# A nanobody against an Hpt domain-containing protein

Target, an Hpt domain-containing protein from Desulfobacterales: MPMNLSNMAEKLGLDVKECEEILNLFIDTTVSDLDTLGRGIQDEDASLVVQSSHSIKGASANLGFQEISSAARGIEMKARQGILAGAREAADVIRHQLESLKEVRNP

Starting nanobody: QVQLQESGGGLVQAGGSLRLSCVASGRSFSAKNMVWFRQAPGKERKFVAAIMNPVTRYAESVKGRFTISRDNAKNTVHLQMNSLKPEDTAVYYCHSLKTGSGPGYWGKGTQVTVSS

This is the structural model for those sequences.
């Protein structure tokens, strides 16, 4: 993620401290959603995978995190068809992207 | 176009409670998140509380006293404010990110005044 907090704040119409709170909310929410998604995969619960990936997709799109949003959309689309193959790998990509976002807070 | 409207502000004695509401309206609007900010006279706008899906976050100064909640059926977010203190006096604004990136939507604010 090449974005920094100042660029993100400008895009969102927030000051930097406000933007950091929104980023923290997103990170916490996405960690929670990824945990739920992982339980859905383990339990073969496609509905839970749909619900959690849909949440990640929406939140990341609102903040302009297109790579995360695209990966989450892919998981969601397959899960709606009852297909969970590849979901863990895609979720790992999202988790990796989250680590990059944590460094946006501490450049 | 999206409109956010706050309500529920007013004058309350220290130790009292208020419940703020933020109603979102507009075509094709579906609020995914809501954030409460507040601004005391002569001070910078400050974060109060936010909700996104099941996750909530609170400013340290309001933890344990304020609770944010969401009524998806009514496109409404509430802020229950208990154990109010004079330092909670401010105009409270709700804010929501729009679909896609860019500046979001702001309400016009509701005044909360806590007397000692």
């Amino acid at each position: 993620m090449p974005m920094n907090l100042s660029n993100m704040a400008e895009k969102l119409g927030l000051d930097v401290k406000e933007c950091e709170e929104i980023l923290n909310l997103f990170i916490d929410t996405t960690v929670s959603d990824l945990d739920t998604l992982g339980r859905g995969i383990q339990d073969e619960d496609a509905s839970l995978v749909v619900q959690s990936s849909h949440s990640i997709k929406g939140a990341s799109a609102n903040l302009g995190f297109q790579e995360i949003s695209s990966a989450a959309r892919g998981i969601e689309m397959k899960a709606r068809q009852g297909i969970l193959a590849g979901a863990r790998e895609a979720a790992d990509v999202i988790r990796h992207q989250l680590e990059s976002l944590k460094e946006v807070r501490n450049p | 176009q999206v409109q956010l409207q706050e309500s529920g502000g007013g004058l309350v004695q220290a130790g009292g409670s208020l419940r703020l509401s933020c109603v979102a309206s507009g075509r094709s609007f579906s609020a995914k998140n809501m954030v409460w900010f507040r601004q005391a006279p002569g001070k910078e706008r400050k974060f109060v509380a936010a909700i996104m899906n099941p996750v909530t976050r609170y400013a340290e100064s309001v933890k344990g006293r304020f609770t944010i909640s969401r009524d998806n059926a009514k496109n409404t977010v509430h802020l229950q404010m208990n154990s109010l203190k004079p330092e909670d006096t401010a105009v409270y604004y709700c804010h929501s990110l729009k679909t896609g990136s860019g500046p979001g939507y702001w309400g016009k604010g509701t005044q909360v005044t806590v007397s000692s």

The site is mostly helical. It combines the target's hydrophobic Leu12, Leu14, Ile22, Leu25, Phe26, Ala59 and Leu63 with its acidic Glu18, Glu21 and Asp28, its basic Lys11, and polar residues such as Thr29 and Asn62. Numbering is sequential along each chain and follows no antibody scheme. Every complex here is a computer model, and every binding outcome is a prediction drawn from such models.

At the start, the binder's CDR2 sets Met52 and Val55 against the target surface around Leu25 and Thr29, while its Arg57 forms salt bridges with Glu21 and Asp28. CDR3 places Leu97 on the target's Asn62 and Leu63. From the framework, Phe37 rests on the target's Leu14 and Glu18, Phe47 rests on Glu21, and Arg45 pairs with Glu18.

Each variant is built from and compared with the parent, the best design so far. All changes are in the binder.

## The CDR loops around the target's Leu25 and Asn62

Changing lysine 32 to aspartate in CDR1, with methionine 52 to isoleucine and valine 55 to glycine in CDR2, leaves predicted binding about level. Met52 lies against the target's Leu25, Phe26, Thr29 and Ala59, whereas Ile52 only grazes Ala59. Gly55 gives up the valine's packing, and Asp32 loses the lysine's faint contacts. The binder's Leu97 gains the target's Leu14, but the contacts do not explain why so much loss costs so little. The parent stays.

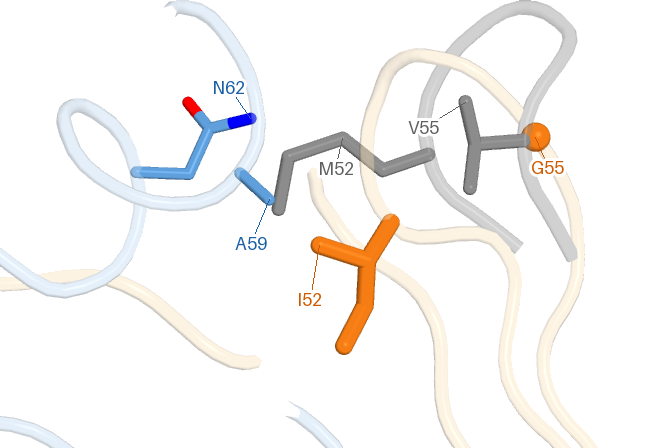
Methionine 52 to isoleucine and valine 55 to glycine, with the old binder laid onto the new pose, old side chains in gray, new ones in orange and the target's Ala59 and Asn62 in blue. Only one of the repeated predictions is pictured each time, with dashes for its possible hydrogen bonds; some don't hold up in repeat predictions, and the text doesn't count them.

A variant with valine 55 to leucine, plus leucine 97 to isoleucine and glycine 104 to valine in CDR3, scores about even with the parent and is not kept. Leu55 holds the target's Asp28 and Thr29 but loses Leu25. Ile97 trades Asn62 for Ile22 while keeping Leu63, and Val104 finds no steady partner. The binder's Thr99 gains hydrogen bonds to the backbone of the target's Asn62, so gains and losses may cancel.

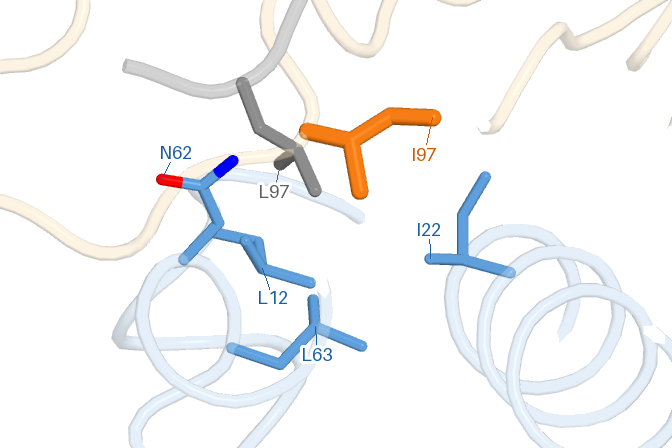
Leucine 97 to isoleucine, with the target's Leu12, Ile22, Asn62 and Leu63.

Lysine 32 to arginine, valine 55 to phenylalanine and leucine 97 to tyrosine together make little difference to computed binding. The pose shifts, perhaps to accommodate the two rings. Phe55 leaves the valine's partners for the target's Ala59, while Tyr97 lies on Leu12 and hydrogen-bonds to the Asn62 backbone. Arg32 has no lasting contact, and the binder's Arg57 loses its salt bridge to Glu21. The parent is unchanged.

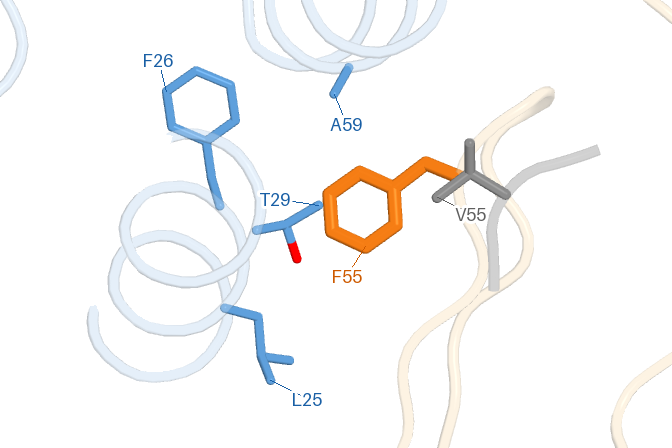
Valine 55 to phenylalanine, with the old binder laid onto the new pose, beside the target's Leu25, Phe26, Thr29 and Ala59.

On its own, asparagine 33 to serine in CDR1 scores much like the parent. The asparagine only brushes the target's Asn62, while the serine hydrogen-bonds to it, and the binder's Leu97 picks up Ile22. A hydrogen bond that replaces bonds to water may bring little net gain. The change is dropped.

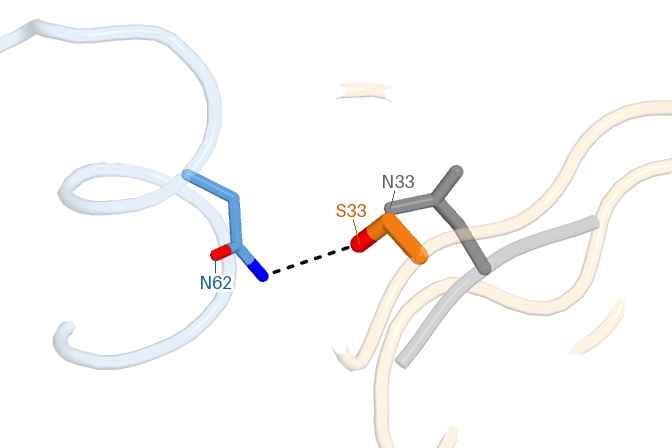
Asparagine 33 to serine, with the target's Asn62.

Combining alanine 50 to phenylalanine in CDR2 with leucine 97 to isoleucine and glycine 100 to isoleucine in CDR3 is predicted to diminish binding. The variant cannot be placed reliably on the target, so its contacts are unknown. In the parent, Ala50 sits near the target's Leu25 and Gly100 near Ala61 and Asn62. Since Ile97 has already been tolerated, bulk at one of these small positions is the likelier cause.

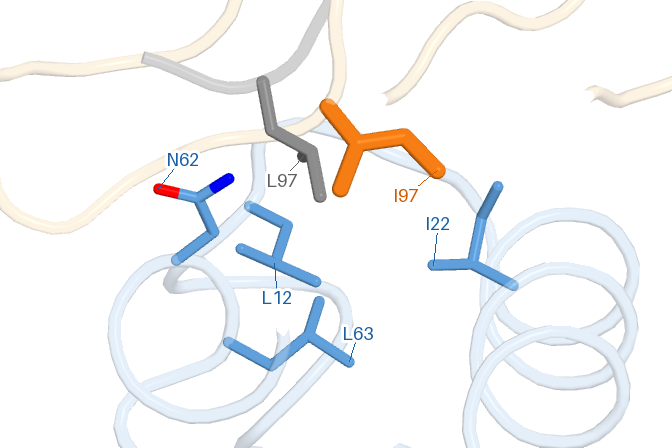
Leucine 97 to isoleucine, with the variant laid onto the parent's pose, near the target's Leu12, Ile22, Asn62 and Leu63.

With valine 55 to asparagine, leucine 97 to isoleucine and glycine 104 to glutamine, computed binding goes up. Asn55 keeps only the target's Thr29, Ile97 moves onto Ile22, and Gln104 has no steady contact. The binder's Thr99 now packs against Lys11 and Leu63 and forms a backbone-to-backbone hydrogen bond with Asn62. The even-scoring variant with Leu55 and Val104 also has Ile97, which suggests that polar residues suit one or both of those positions better. All three changes enter the new parent.

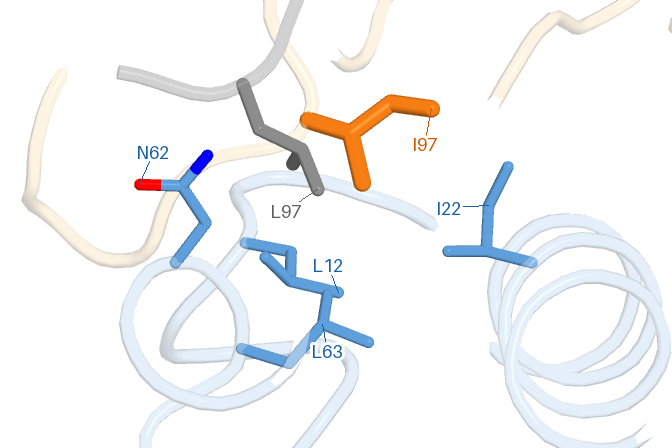
Leucine 97 to isoleucine, shown with the target's Leu12, Ile22, Asn62 and Leu63.

The variant carrying lysine 32 to tyrosine, isoleucine 51 to glycine and asparagine 55 to glycine scores below this parent. The old residues touch the target's His54, Leu25 and Thr29 respectively, the first two only lightly, and none of the replacements holds a contact. The pose shifts, and the binder's Arg57 loses both Glu21 and Asn24. Two glycines may loosen CDR2, although the tyrosine could also contribute.

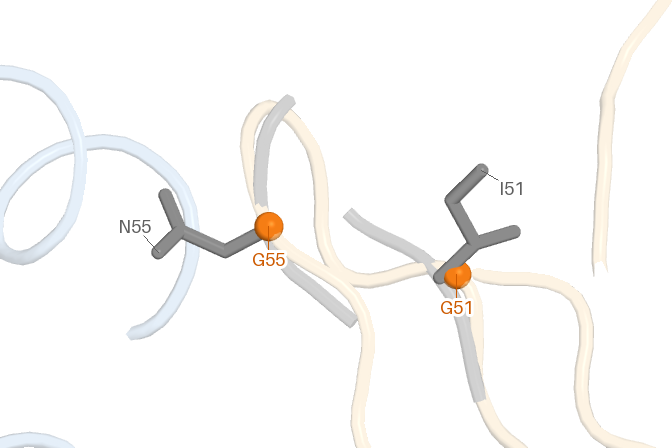
Asparagine 55 to glycine and isoleucine 51 to glycine, with the old binder laid onto the new pose and no target residue close enough to draw.

Computed binding goes down with isoleucine 51 to leucine, asparagine 53 to threonine and isoleucine 97 to valine. The two CDR2 changes remove only glancing contacts, with the target's Leu25 and Ser55. Val97 still reaches Ile22, though with one carbon fewer it may fill the space less well. The contacts do not settle the cause, and the parent stays.

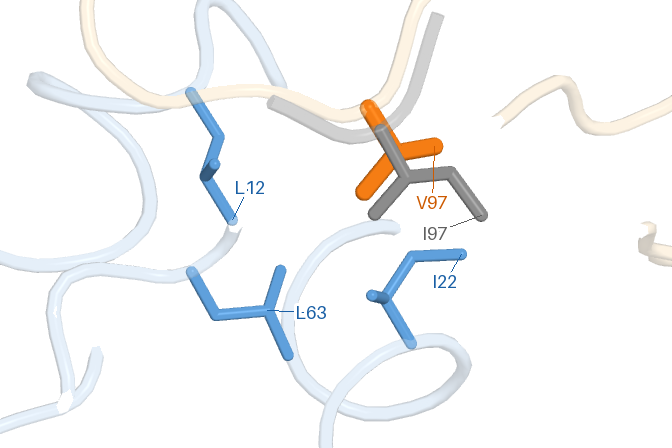
Isoleucine 97 to valine, with the target's Leu12, Ile22 and Leu63.

Asparagine 55 to aspartate, isoleucine 97 to valine and threonine 99 to arginine are together predicted to diminish binding. Asp55 and Val97 keep their partners, the target's Thr29 and Ile22. Arg99 retains the backbone-to-backbone bond with Asn62 but loses the threonine's other bond to it, along with the packing on Lys11 and Leu63. It also brings a positive charge close to Lys11. Repulsion is plausible, though not separable from the other changes, and none is kept.

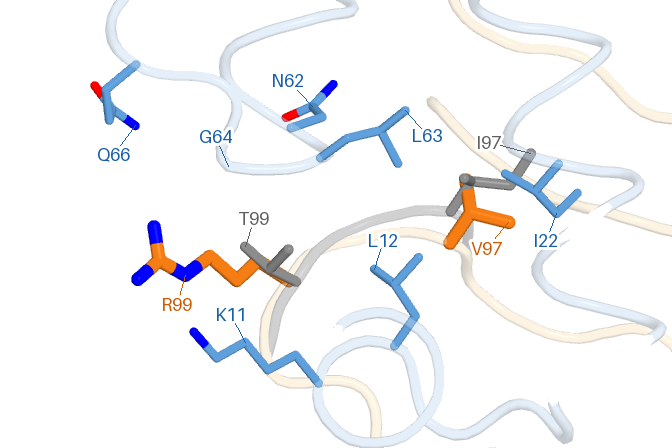
Threonine 99 to arginine and isoleucine 97 to valine, with target residues including Lys11, Ile22, Asn62 and Leu63.

## CDR1 and CDR3 on the target's Gly58 to Leu63

The single change of asparagine 33 to threonine is predicted to boost binding greatly. Light contacts with the target's Ala59 and Asn62 give way to equally light ones with Ile22 and Leu25. More happens next door, where the binder's Lys32 settles on Gly58 and Ala59 and makes a backbone hydrogen bond to Asn62. The binder's His95 loses a bond to the Leu12 backbone. Threonine's branched shape and methyl group, which serine lacks, may help seat CDR1, although serine was tried in an earlier parent. This variant becomes the parent.

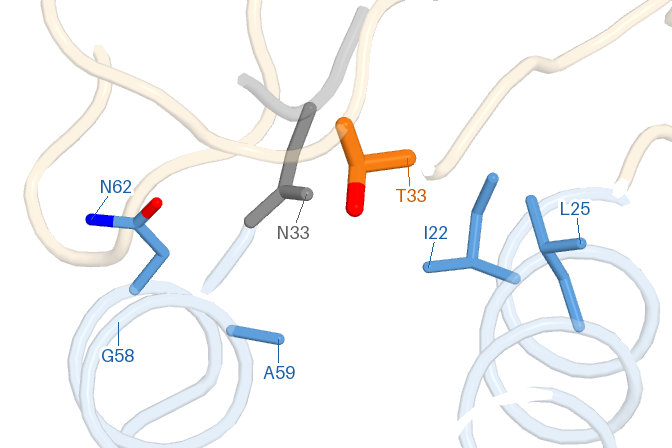
Asparagine 33 to threonine, with the target's Ile22, Leu25, Gly58, Ala59 and Asn62.

A variant with alanine 31 to serine in CDR1, and threonine 99 to aspartate and proline 103 to tyrosine in CDR3, scores below the parent. Ser31 turns a faint contact with the target's Asn62 into a hydrogen bond, and the binder's Thr33 and Ile97 bond to it too. Asp99, however, loses the threonine's backbone bond to Asn62 and its packing on Leu63. Position 103 stays off the target. Extra hydrogen bonds apparently do not ensure a better design.

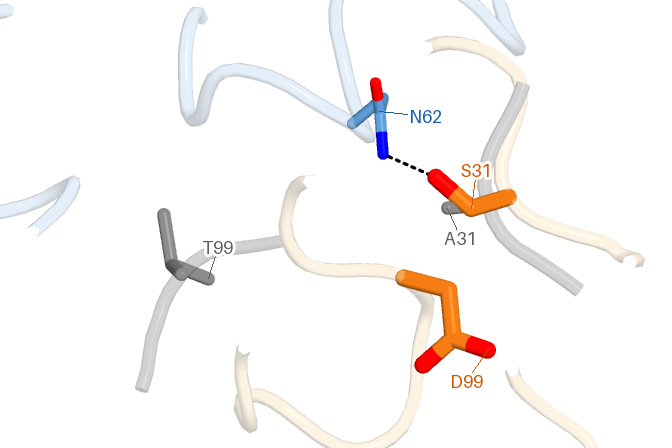
Threonine 99 to aspartate and alanine 31 to serine, with the old binder laid onto the new pose, around the target's Asn62.

Threonine 99 to aspartate alone also sends computed binding down. The aspartate keeps the backbone bond to the target's Asn62, forms a salt bridge with Lys11, and packs on Gly64 instead of Leu63. In this parent, the charge pair may be worth less than the threonine's hydrophobic contact, and Thr99 stays.

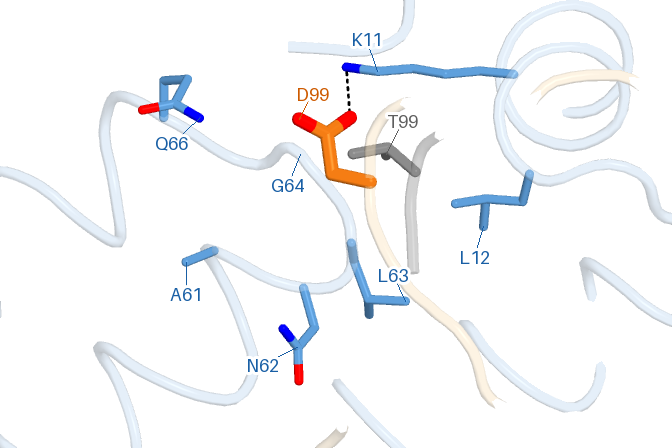
Threonine 99 to aspartate, with target residues including Lys11, Asn62, Leu63 and Gly64.

Changing only lysine 32 to aspartate is predicted to diminish binding sharply. The lysine's packing on the target's Gly58 and Ala59 and its backbone bond to Asn62 shrink to a faint touch on Asn62. The binder's Arg57 also stops packing against Glu21. The same change is part of a level-scoring variant of the starting design, where Lys32 hardly engages the target, so its cost seems to depend on how CDR1 sits.

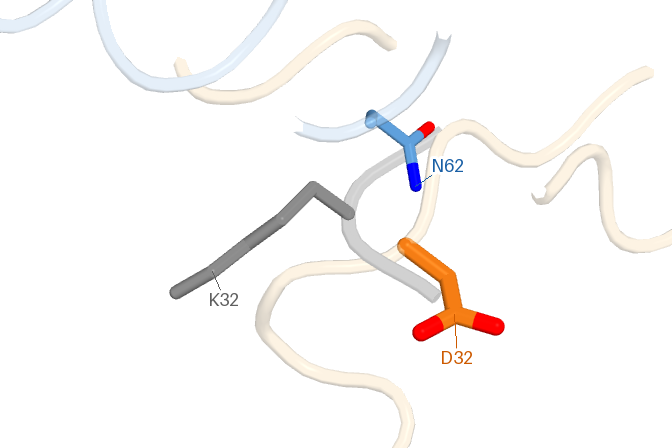
Lysine 32 to aspartate, with the old binder laid onto the new pose, near the target's Asn62.

Lysine 32 to glutamine likewise scores far below the parent. Gln32 loses the same contacts and only skims the target's Asn62, and a salt bridge gained between the binder's Arg57 and the target's Asp28 does not compensate. Glutamine is neutral, so aspartate's negative charge cannot be the whole explanation. This parent appears to need lysine's length, its positive charge, or both, and Lys32 stays.

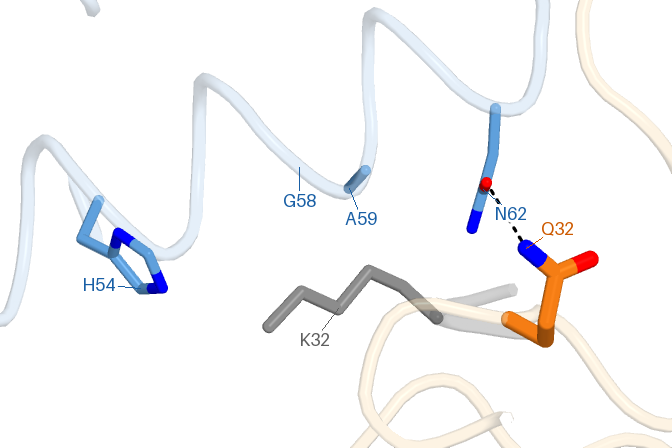
Lysine 32 to glutamine, with the target's His54, Gly58, Ala59 and Asn62.

## The CDR loops and the polar rim

Proline 54 to arginine in CDR2, with threonine 99 to aspartate and glycine 102 to aspartate in CDR3, is predicted to boost binding. Positions 54 and 102 have no steady target contact before or after, and Asp99 gives up the threonine's hold to merely brush the target's Leu12 and Asn62. The binder's Lys32 loses its contacts, but Thr33 now hydrogen-bonds to Asn62 through both backbone and side chain, and Asn53 bonds to the backbone of the target's Ser55. Since Asp99 alone scores lower, the gain presumably needs Arg54, Asp102 or both, perhaps through loop shape. All three are carried forward.

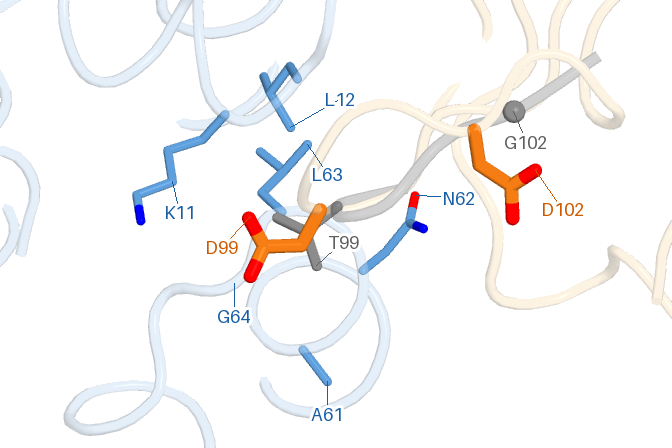
Threonine 99 to aspartate and glycine 102 to aspartate, with target residues including Lys11, Leu12, Asn62 and Leu63.

Computed binding goes down steeply with threonine 33 to arginine, asparagine 55 to tyrosine and serine 101 to tyrosine. Tyr55 extends from the target's Thr29 to Asp28 and hydrogen-bonds to the target's Ser32, while Tyr101 gains a contact with Gly13. Arg33 lies across Gly58, Ala59 and Asn62 but lacks the threonine's hydrogen bonds. That loss may outweigh the added surface, though no change is isolated here.

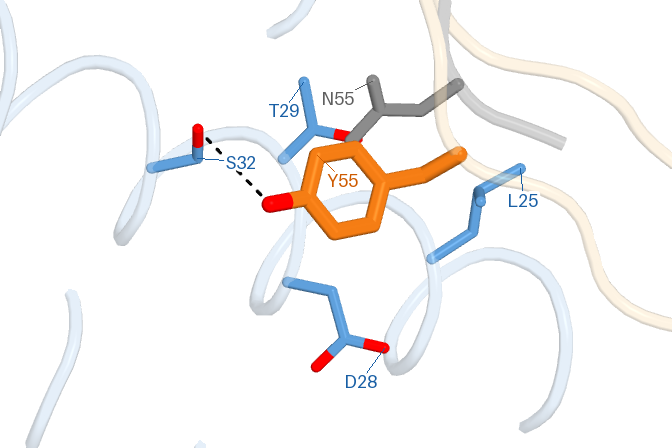
Asparagine 55 to tyrosine, with the target's Leu25, Asp28, Thr29 and Ser32.

In CDR3, lysine 98 to asparagine, aspartate 99 to asparagine and glycine 100 to alanine leave predicted binding about the same. Asn98 grazes the target's Lys11, Leu12 and Asn62 just as the lysine does. Asn99 gains a hydrogen bond to the Ala61 backbone, and Ala100 moves from a light touch on Leu12 to packing on Lys11. This stretch seems to tolerate modest changes, and the parent is retained.

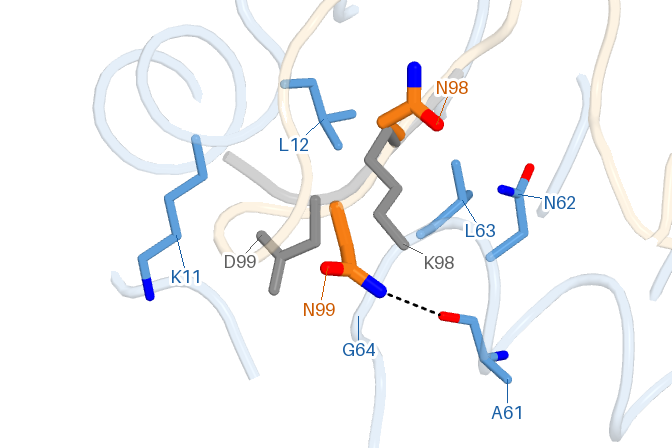
Aspartate 99 to asparagine and lysine 98 to asparagine, with target residues including Lys11, Leu12, Ala61 and Asn62.

Threonine 33 to glutamate, made alone, scores far below the parent. Glu33 still hydrogen-bonds to the target's Asn62, but the backbone bonds from the binder's positions 33 and 97 to that residue both disappear. A long, charged side chain probably fits poorly beside the target's hydrophobic Ile22 and Leu25 and unsettles both loops. Thr33 stays.

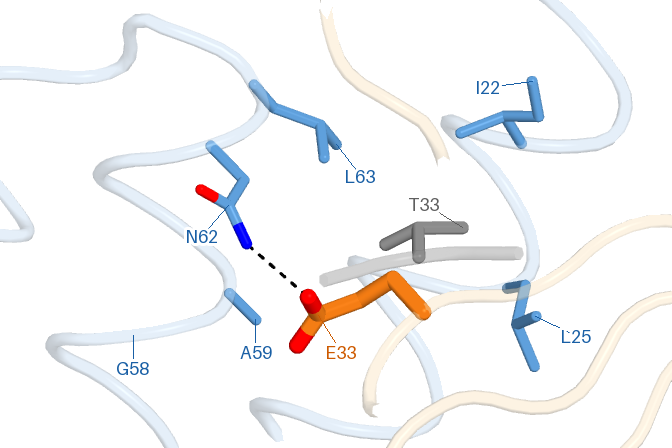
Threonine 33 to glutamate, with target residues including Ile22, Leu25, Ala59 and Asn62.

## What this target wants from a binder

The best design carries Thr33, Arg54, Asn55, Ile97, Asp99, Asp102 and Gln104. It scores far above the start, and its interface is modelled with confidence.

Its sequence: QVQLQESGGGLVQAGGSLRLSCVASGRSFSAKTMVWFRQAPGKERKFVAAIMNRNTRYAESVKGRFTISRDNAKNTVHLQMNSLKPEDTAVYYCHSIKDGSDPQYWGKGTQVTVSS

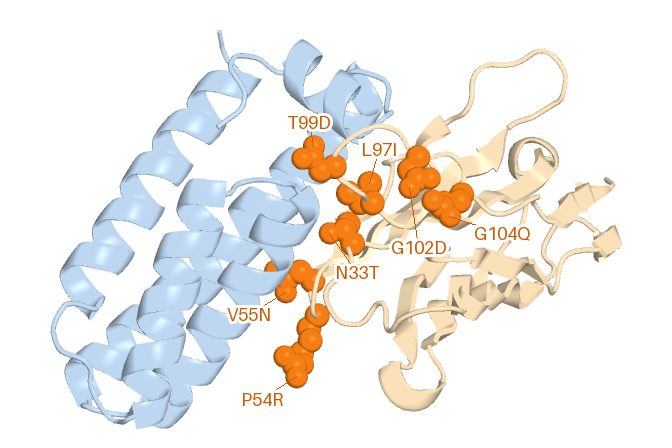
The whole final complex, with the target in pale blue, the binder in pale orange and side chains that differ from the start as orange spheres.

The predictions most clearly favor a small, branched, polar threonine at binder position 33. Thr33 and the backbone of Ile97 both hydrogen-bond to the target's Asn62, while the hydrophobic Ile97 side chain rests on Ile22. Lysine is favored at 32, although that evidence comes from a parent in which it packs against the target.

In CDR2, the binder's Met52 covers the target's Leu25, Phe26, Thr29 and Ala59, though a variant replacing it scores about level. The polar Asn53 and Asn55 meet the target's Ser55 and Thr29. The binder's Arg45 and Arg57 pair with the acidic Glu18 and Glu21, with Phe37 and Phe47 packed alongside. These arginines and phenylalanines are never varied, so their importance is inferred from contacts alone.

The predictions disfavor glutamate at 33 and, with Thr33 in place, aspartate or glutamine at 32. On weaker evidence from combined changes, they also disfavor arginine at 33 or 99, valine at 97, bulk at 50 or 100, and added glycines in CDR2. Asp99 is favored only as part of the set with Arg54 and Asp102. Throughout, the predictions appear to reward well-seated loops more than an extra salt bridge or a larger side chain.